# Shaping a minibinder against Hfq

The starting design was a 69-residue minibinder directed at the bacterial RNA chaperone Hfq.

Target sequence: MAEKQKHFGKKNWLVNLTGDNVVVVFLDSKKMSGKLLDVTQYELILKNNKIDSPIIIPKHAVKYVYGVAESNGEDND

Starting binder: SNKRFLAVIILYDERGRPLYFDGYLYSDGSWFLAAYREEGDEDVEVEAPPHLRREAERRFREFLREHFQ

In silico complex, binder last:
Amino acid sequence: MAEKQKHFGKKNWLVNLTGDNVVVVFLDSKKMSGKLLDVTQYELILKNNKIDSPIIIPKHAVKYVYGVAESNGEDND
Amino acid sequence: SNKRFLAVIILYDERGRPLYFDGYLYSDGSWFLAAYREEGDEDVEVEAPPHLRREAERRFREFLREHFQ
Repeated sequence: MAEKQKHFGKKNWLVNLTGDNVVVVFLDSKKMSGKLLDVTQYELILKNNKIDSPIIIPKHAVKYVYGVAESNGEDND
Repeated sequence: SNKRFLAVIILYDERGRPLYFDGYLYSDGSWFLAAYREEGDEDVEVEAPPHLRREAERRFREFLREHFQ
């Protein structure tokens, strides 16, 4: 019961997603996928295969961010 | 029933500081948003202003509708 609560002494899940593949959904509902390299105070830093340099995304433009499950892609638990 | 972290919603308070909502979905279909504020190198769970919580909940329901239900 209590084990399911807050992140004890931890950062929010956005920081925990660092190093994982994510989808960033923008306020206009467009999407971008990539590896979350870093989270600064006001920005997300992504890397994808389409662009050689890191992509800088201001958090103000983001509707939400979620992680991409990398198992077989059929698991939706 | 297990809970899964699914998405983070980012909003800003009136001082321009980010407020993070970590969204969880339980096996029974219920869901929960935990709100956090950055405090130096740690996040502190807080009570969100009602208008920001309502907006975050709206976004999380939209996410769930599009991806999980």

The binder's first strand paired with Hfq through backbone hydrogen bonds between binder Val8 and target Val65. Its sheet covered Hfq's Asn12, Trp13 and Leu14 and reached Tyr42, Lys59 and His60, while its helix lay along Hfq's Lys63, Tyr64 and Tyr66.

All structures and mutation effects here were inferred from computational predictions, and none was measured. Each mutant was made from, and compared with, the best design so far, called the parent sequence.

## 1. Y12K

Binder Tyr12 rested against Hfq's Tyr42, Lys59 and His60. With Y12K, the binder was predicted to bind more strongly, and this became the parent sequence. Lys12 made no lasting contact, although binder Pro18 now met target Tyr42. Removing the tyrosine may have let the neighbouring strand settle closer.

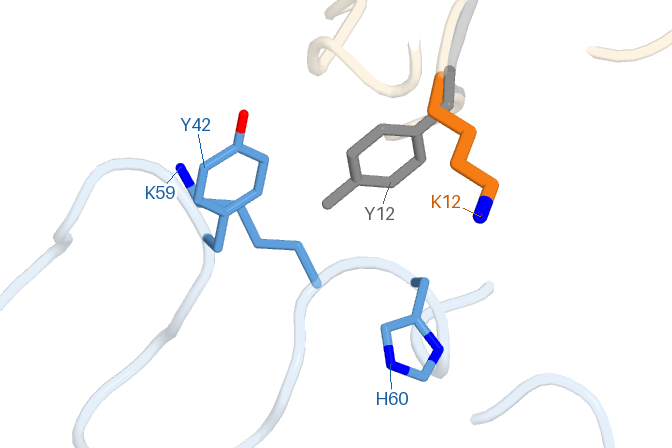
Y12K beside target Tyr42, Lys59 and His60, with the old side chain gray, the new one orange and target residues blue. Here and below, any dashes link polar atoms that lie close in one sampled model; the text follows the consensus of the predictions, so the two can differ.

## 2. L6Y and F63N

Binder Leu6 grazed Hfq's Tyr66, Gly67 and Asn72, while binder Phe63 lay against target Tyr64 and Tyr66. This mutant was dropped, with far worse predicted binding. No reliable bound arrangement emerged. A small, polar asparagine would cover the tyrosines poorly, but the bulkier Tyr6 could also have contributed.

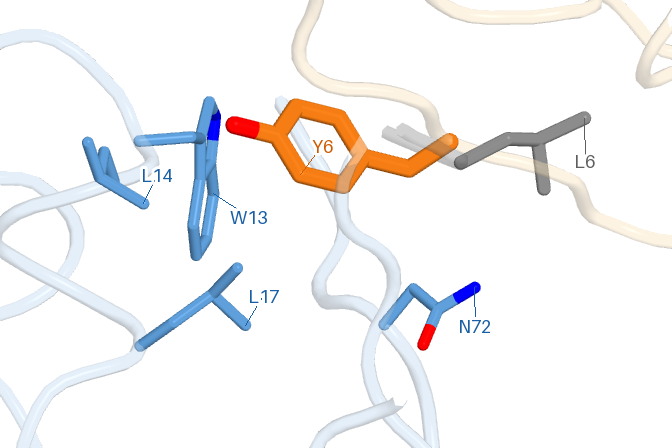
L6Y laid onto the earlier design's pose, with target Trp13, Leu14, Leu17 and Asn72.

## 3. R59E and E62D

Binder Arg59 hydrogen-bonded to the backbone of Hfq's Val62 and Lys63, and binder Glu62 formed a salt bridge with that lysine. Together, R59E and E62D sharply lowered predicted affinity. The mutant could not be placed on Hfq with confidence. Glutamate cannot replace arginine as a hydrogen-bond donor, and aspartate has a shorter reach than glutamate, so either change could have mattered.

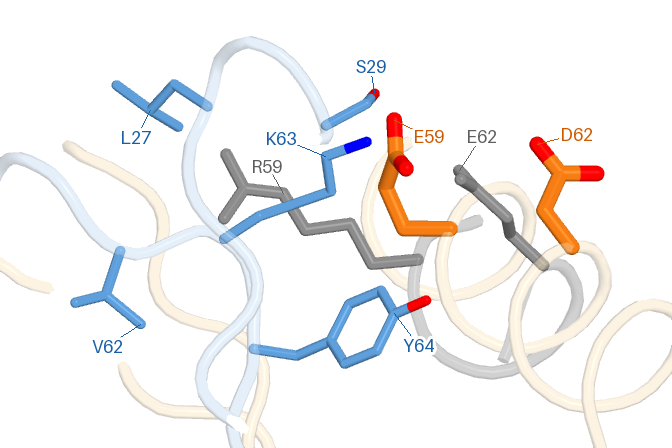
R59E and E62D with target Leu27, Ser29, Val62, Lys63 and Tyr64.

## 4. K3Q

Binder Lys3 formed salt bridges with Asp75 and Asp77 in Hfq's tail. Predicted binding went down with K3Q. Gln3 found no regular partner, and the binder moved, losing contacts with target Lys11 and Asn12. The neutral amide probably gave up a useful attraction to the acidic tail.

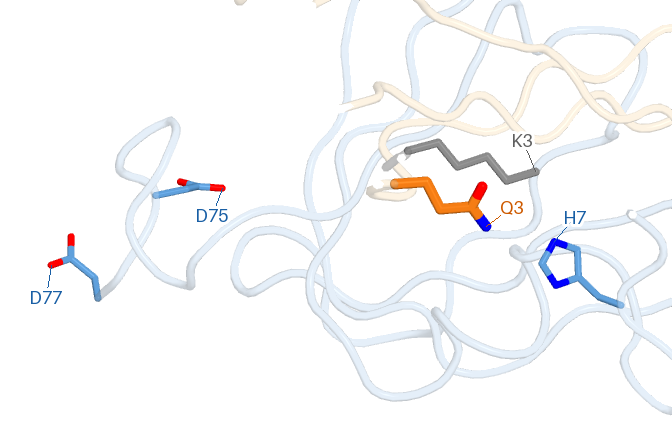
K3Q with target His7, Asp75 and Asp77.

## 5. I10A and F63Q

Binder Ile10 leaned on Hfq's Lys59, and binder Phe63 covered target Tyr64 and Tyr66. Once I10A and F63Q were introduced, the modelled interaction weakened greatly. No dependable docking remained. Both mutations removed nonpolar surface, a plausible cause, though this mutant could not separate their effects.

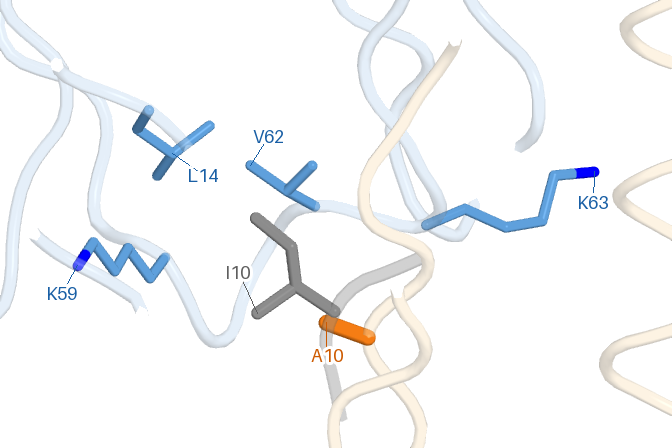
I10A with target Leu14, Lys59, Val62 and Lys63.

## 6. E62L

Binder Glu62 lay alongside Hfq's Lys63 and paired with its charge. The E62L mutant was predicted to bind far more weakly than the parent sequence. Leu62 did not engage the target, and a new contact between binder Asp43 and target Asn12 did not compensate. This single mutation suggested that the salt bridge was important.

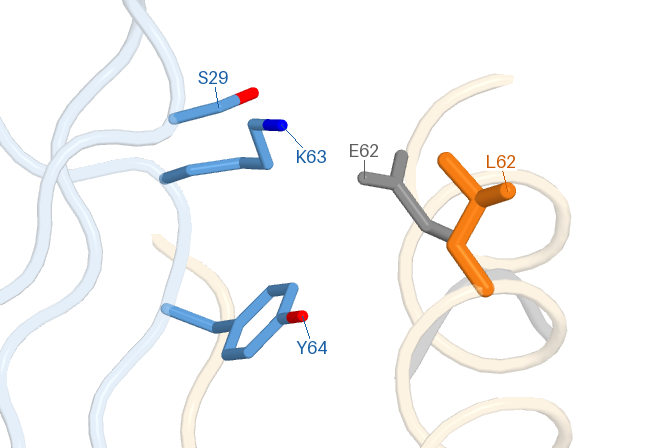
E62L with target Ser29, Lys63 and Tyr64.

## 7. F5L and E66P

Binder Phe5 sat against Hfq's Trp13 and Leu17, with a backbone hydrogen bond to Gly73. Binder Glu66 only brushed target Lys31 and Tyr64. The mutant was discarded, as its computed binding was much worse. Leu5 retained only Trp13, and Pro66 made no consistent contact. The smaller leucine, a proline distorting the helix, or both could have been responsible.

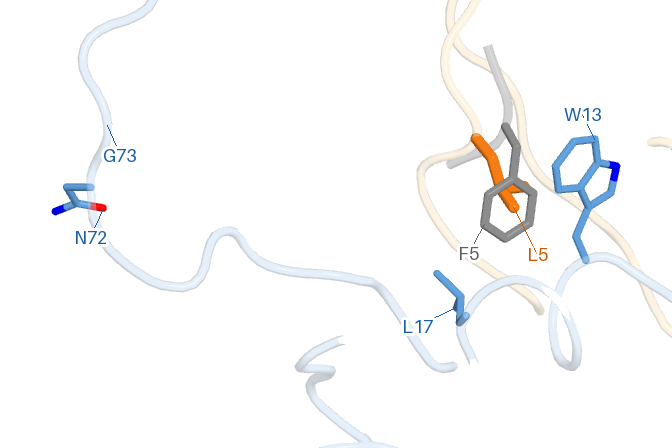
F5L with target Trp13, Leu17, Asn72 and Gly73.

## 8. P18H

Binder Pro18 touched Hfq's Tyr42. P18H left predicted affinity about unchanged, and the parent sequence stayed. His18 kept Tyr42, reached target Lys59 and hydrogen-bonded to the backbone of target Gln41. Extra contacts need not bring a gain, perhaps because polar groups must shed water to make them.

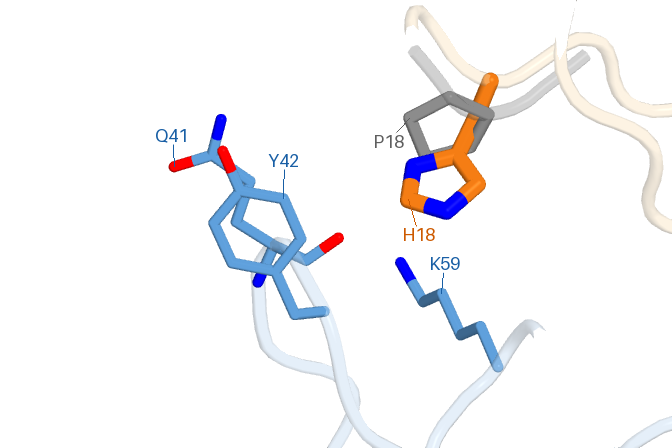
P18H with target Gln41, Tyr42 and Lys59.

## 9. L6A and I9L

Binder Leu6 skimmed Hfq's Tyr66, Gly67 and Asn72, and binder Ile9 skimmed target Lys63 and Tyr64. Predicted binding fell with L6A and I9L. Ala6 only grazed Tyr66, while Leu9 sat more firmly against Tyr64. The contacts did not clearly explain the loss, but both new residues favor strands less than those they replaced.

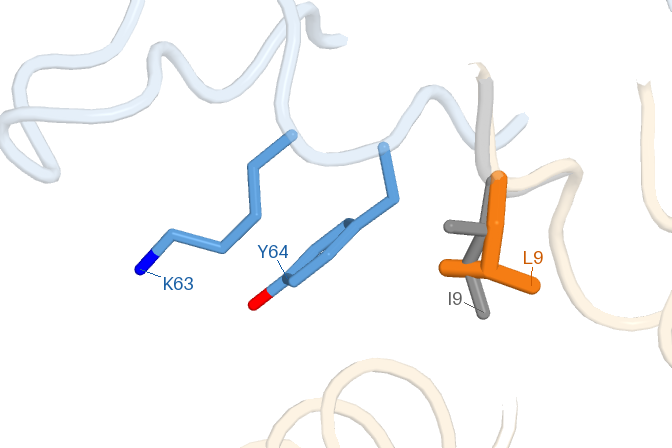
I9L with target Lys63 and Tyr64.

## 10. F5R

Binder Phe5 contacted Hfq's Trp13, Leu17 and Gly73. Once F5R was introduced, the modelled interaction weakened. Arg5 kept only Trp13, and binder Tyr24 lost its hold on that tryptophan. A flexible, charged side chain probably suited this hydrophobic patch less well than a phenyl ring.

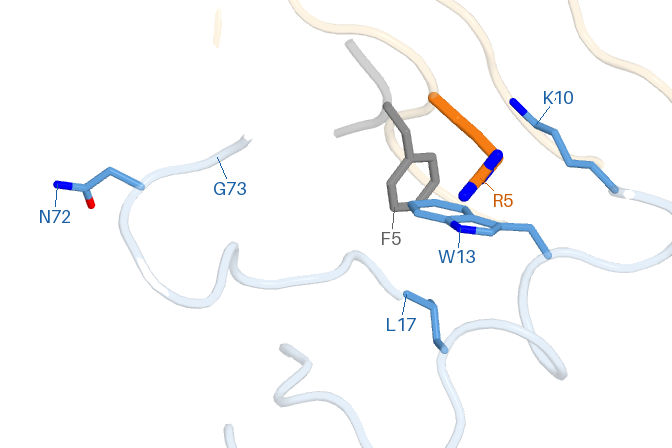
F5R with target Lys10, Trp13, Leu17, Asn72 and Gly73.

## 11. K12F and D41N

Binder Lys12 had no stable partner, and binder Asp41 made a backbone hydrogen bond to Hfq's Lys11. With K12F and D41N, predicted binding was stronger, and both entered the parent sequence. Phe12 nestled against target Tyr42, Lys59 and His60, and binder Gly16 gained a backbone hydrogen bond to Tyr42. Asn41 only brushed Lys11. The ring may have helped, but neither mutation could be credited alone.

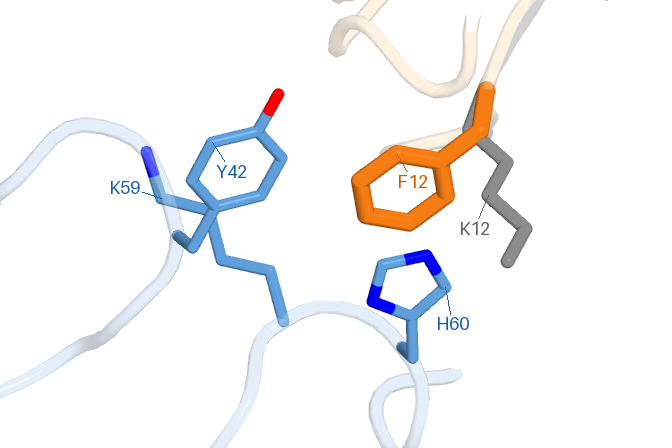
K12F with target Tyr42, Lys59 and His60.

## 12. A7M

Binder Ala7 made only glancing contact with Hfq's Val65 and Tyr66. The A7M mutant was a keeper, predicted to bind better, and became the parent sequence. Met7 reached target Tyr64 and Tyr66, although binder Tyr36 and Asp43 lost some contacts around target Lys11 and Asn12. The long, flexible nonpolar side chain probably filled space beside the rings that alanine had left empty.

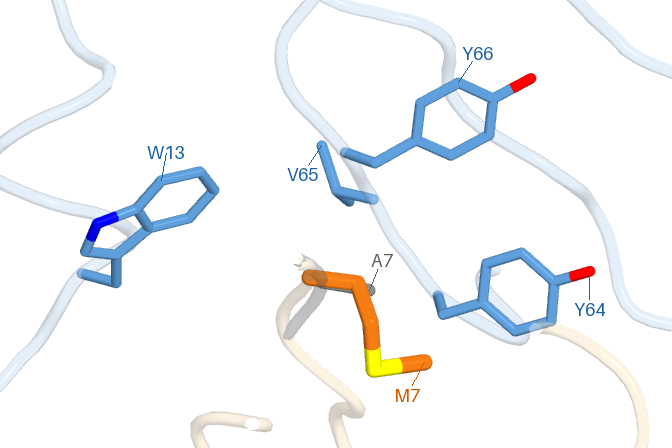
A7M with target Trp13, Tyr64, Val65 and Tyr66.

## 13. F63Q

Binder Phe63 also lay against Hfq's Tyr64 and Tyr66. On its own, F63Q greatly lowered predicted affinity. Gln63 touched and hydrogen-bonded to Tyr64 but no longer reached Tyr66, which binder His67 also released. A hydrogen bond apparently could not replace aromatic packing, consistent with both earlier mutants that made this position polar.

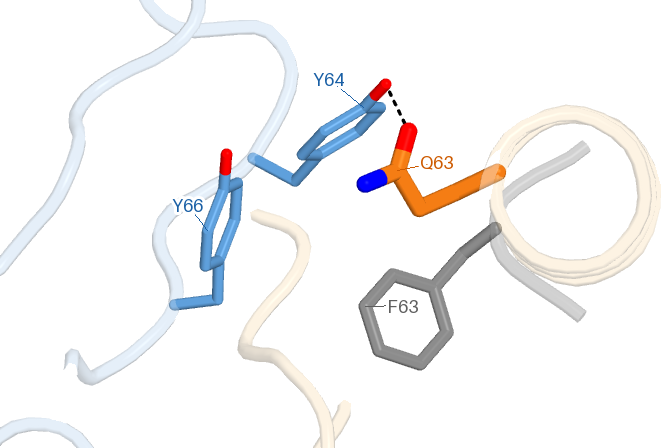
F63Q with target Tyr64 and Tyr66.

## 14. I9L and Y24M

Binder Ile9 lightly touched Hfq's Lys63 and Tyr64, while binder Tyr24 had no persistent target contact in this parent sequence. Predicted binding dropped steeply with I9L and Y24M. Leu9 again met Tyr64, and Met24 stayed unengaged. The binder repositioned, losing Pro18's contact with target Gln41 and His67's hydrogen bond to target Tyr66. Either mutation might have disturbed the binder's sheet.

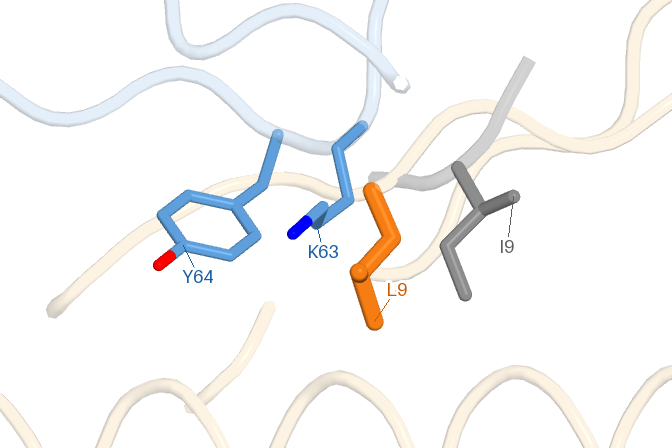
I9L with target Lys63 and Tyr64.

## 15. F12Y and D22N

Binder Phe12 contacted Hfq's Tyr42, Lys59 and His60. Binder Asp22 lay against target Asn12 and Trp13, hydrogen-bonding to the latter's backbone. Once F12Y and D22N were introduced, the modelled interaction weakened. Tyr12 hydrogen-bonded to the His60 backbone, but it and binder Gly16 and Pro18 all lost Tyr42. Asn22 kept Trp13 and exchanged Asn12 for a hydrogen bond to target Lys11's backbone. An unfavorable hydroxyl at position 12 would fit the first mutant, though Asp22's lost charge might also have mattered.

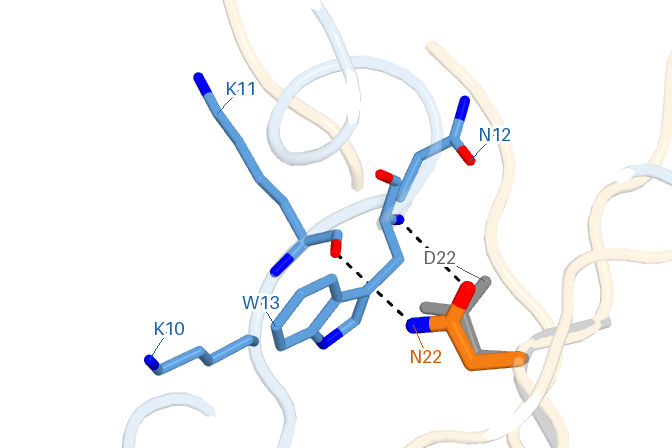
D22N with target Lys10, Lys11, Asn12 and Trp13, the old binder laid onto the new pose.

## 16. F12Q

Binder Phe12 spanned Hfq's Tyr42, Lys59 and His60. The F12Q mutant was predicted to bind about as strongly as the parent sequence, which was retained. Gln12 touched only His60, and binder Gly16 lost its bond to Tyr42, while binder Pro18 picked up target Lys59. The ring thus seemed dispensable, perhaps because nearby contacts adjusted.

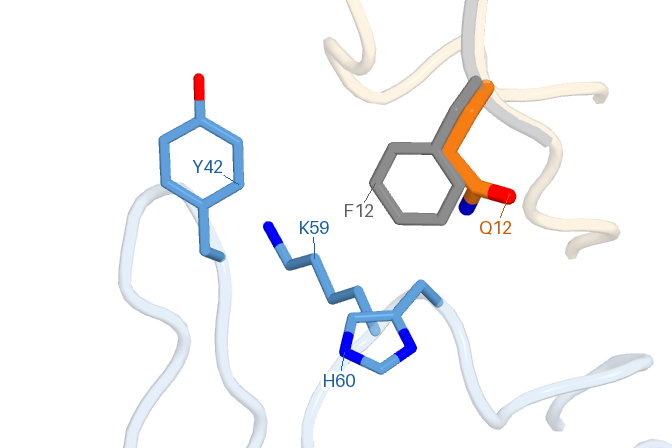
F12Q with target Tyr42, Lys59 and His60.

## The final design

The best design was mutant 12, carrying A7M, Y12F and D41N relative to the start. It was predicted to bind far better than the starting design, with a confidently modelled interface.

Final binder: SNKRFLMVIILFDERGRPLYFDGYLYSDGSWFLAAYREEGNEDVEVEAPPHLRREAERRFREFLREHFQ

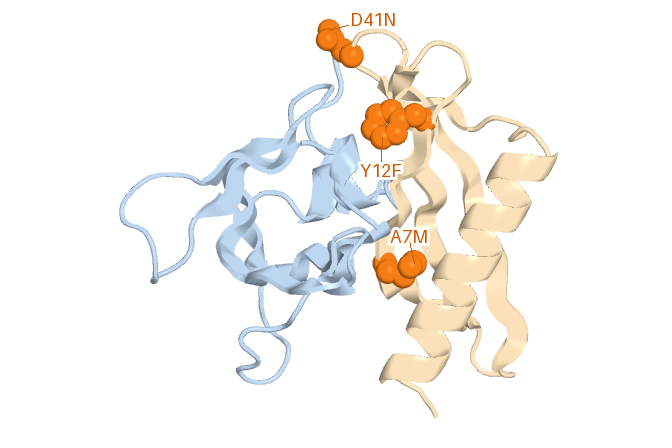
The final complex, with Hfq pale blue, the binder pale orange and side chains that differ from the start shown as orange spheres.

## What Hfq wanted from a binder

The predictions favored nonpolar cover for Hfq's Tyr64 and Tyr66, supplied by binder Met7 and the ring of Phe63, with His67 alongside. They also favored an acidic Glu62 opposite target Lys63, a phenyl ring at binder position 5 beside target Trp13, and a positive charge at binder position 3.

The final model also kept binder Val8 paired with target Val65, Arg59 bonded to target Lys63's backbone, Ile10 and Tyr20 against target Lys59, and Asp22 and Asp43 at target Asn12. None of these was mutated alone, so their individual worth remained uncertain. Binder positions 12 and 18 were more forgiving, although tyrosine at 12 appeared less suitable than the alternatives.

The predictions argued against polar replacements for binder Phe63, removing the charge of Glu62 or Lys3, and putting arginine at position 5. Leucine at position 9 and proline in the helix were also suspect, though each was tried only alongside another mutation.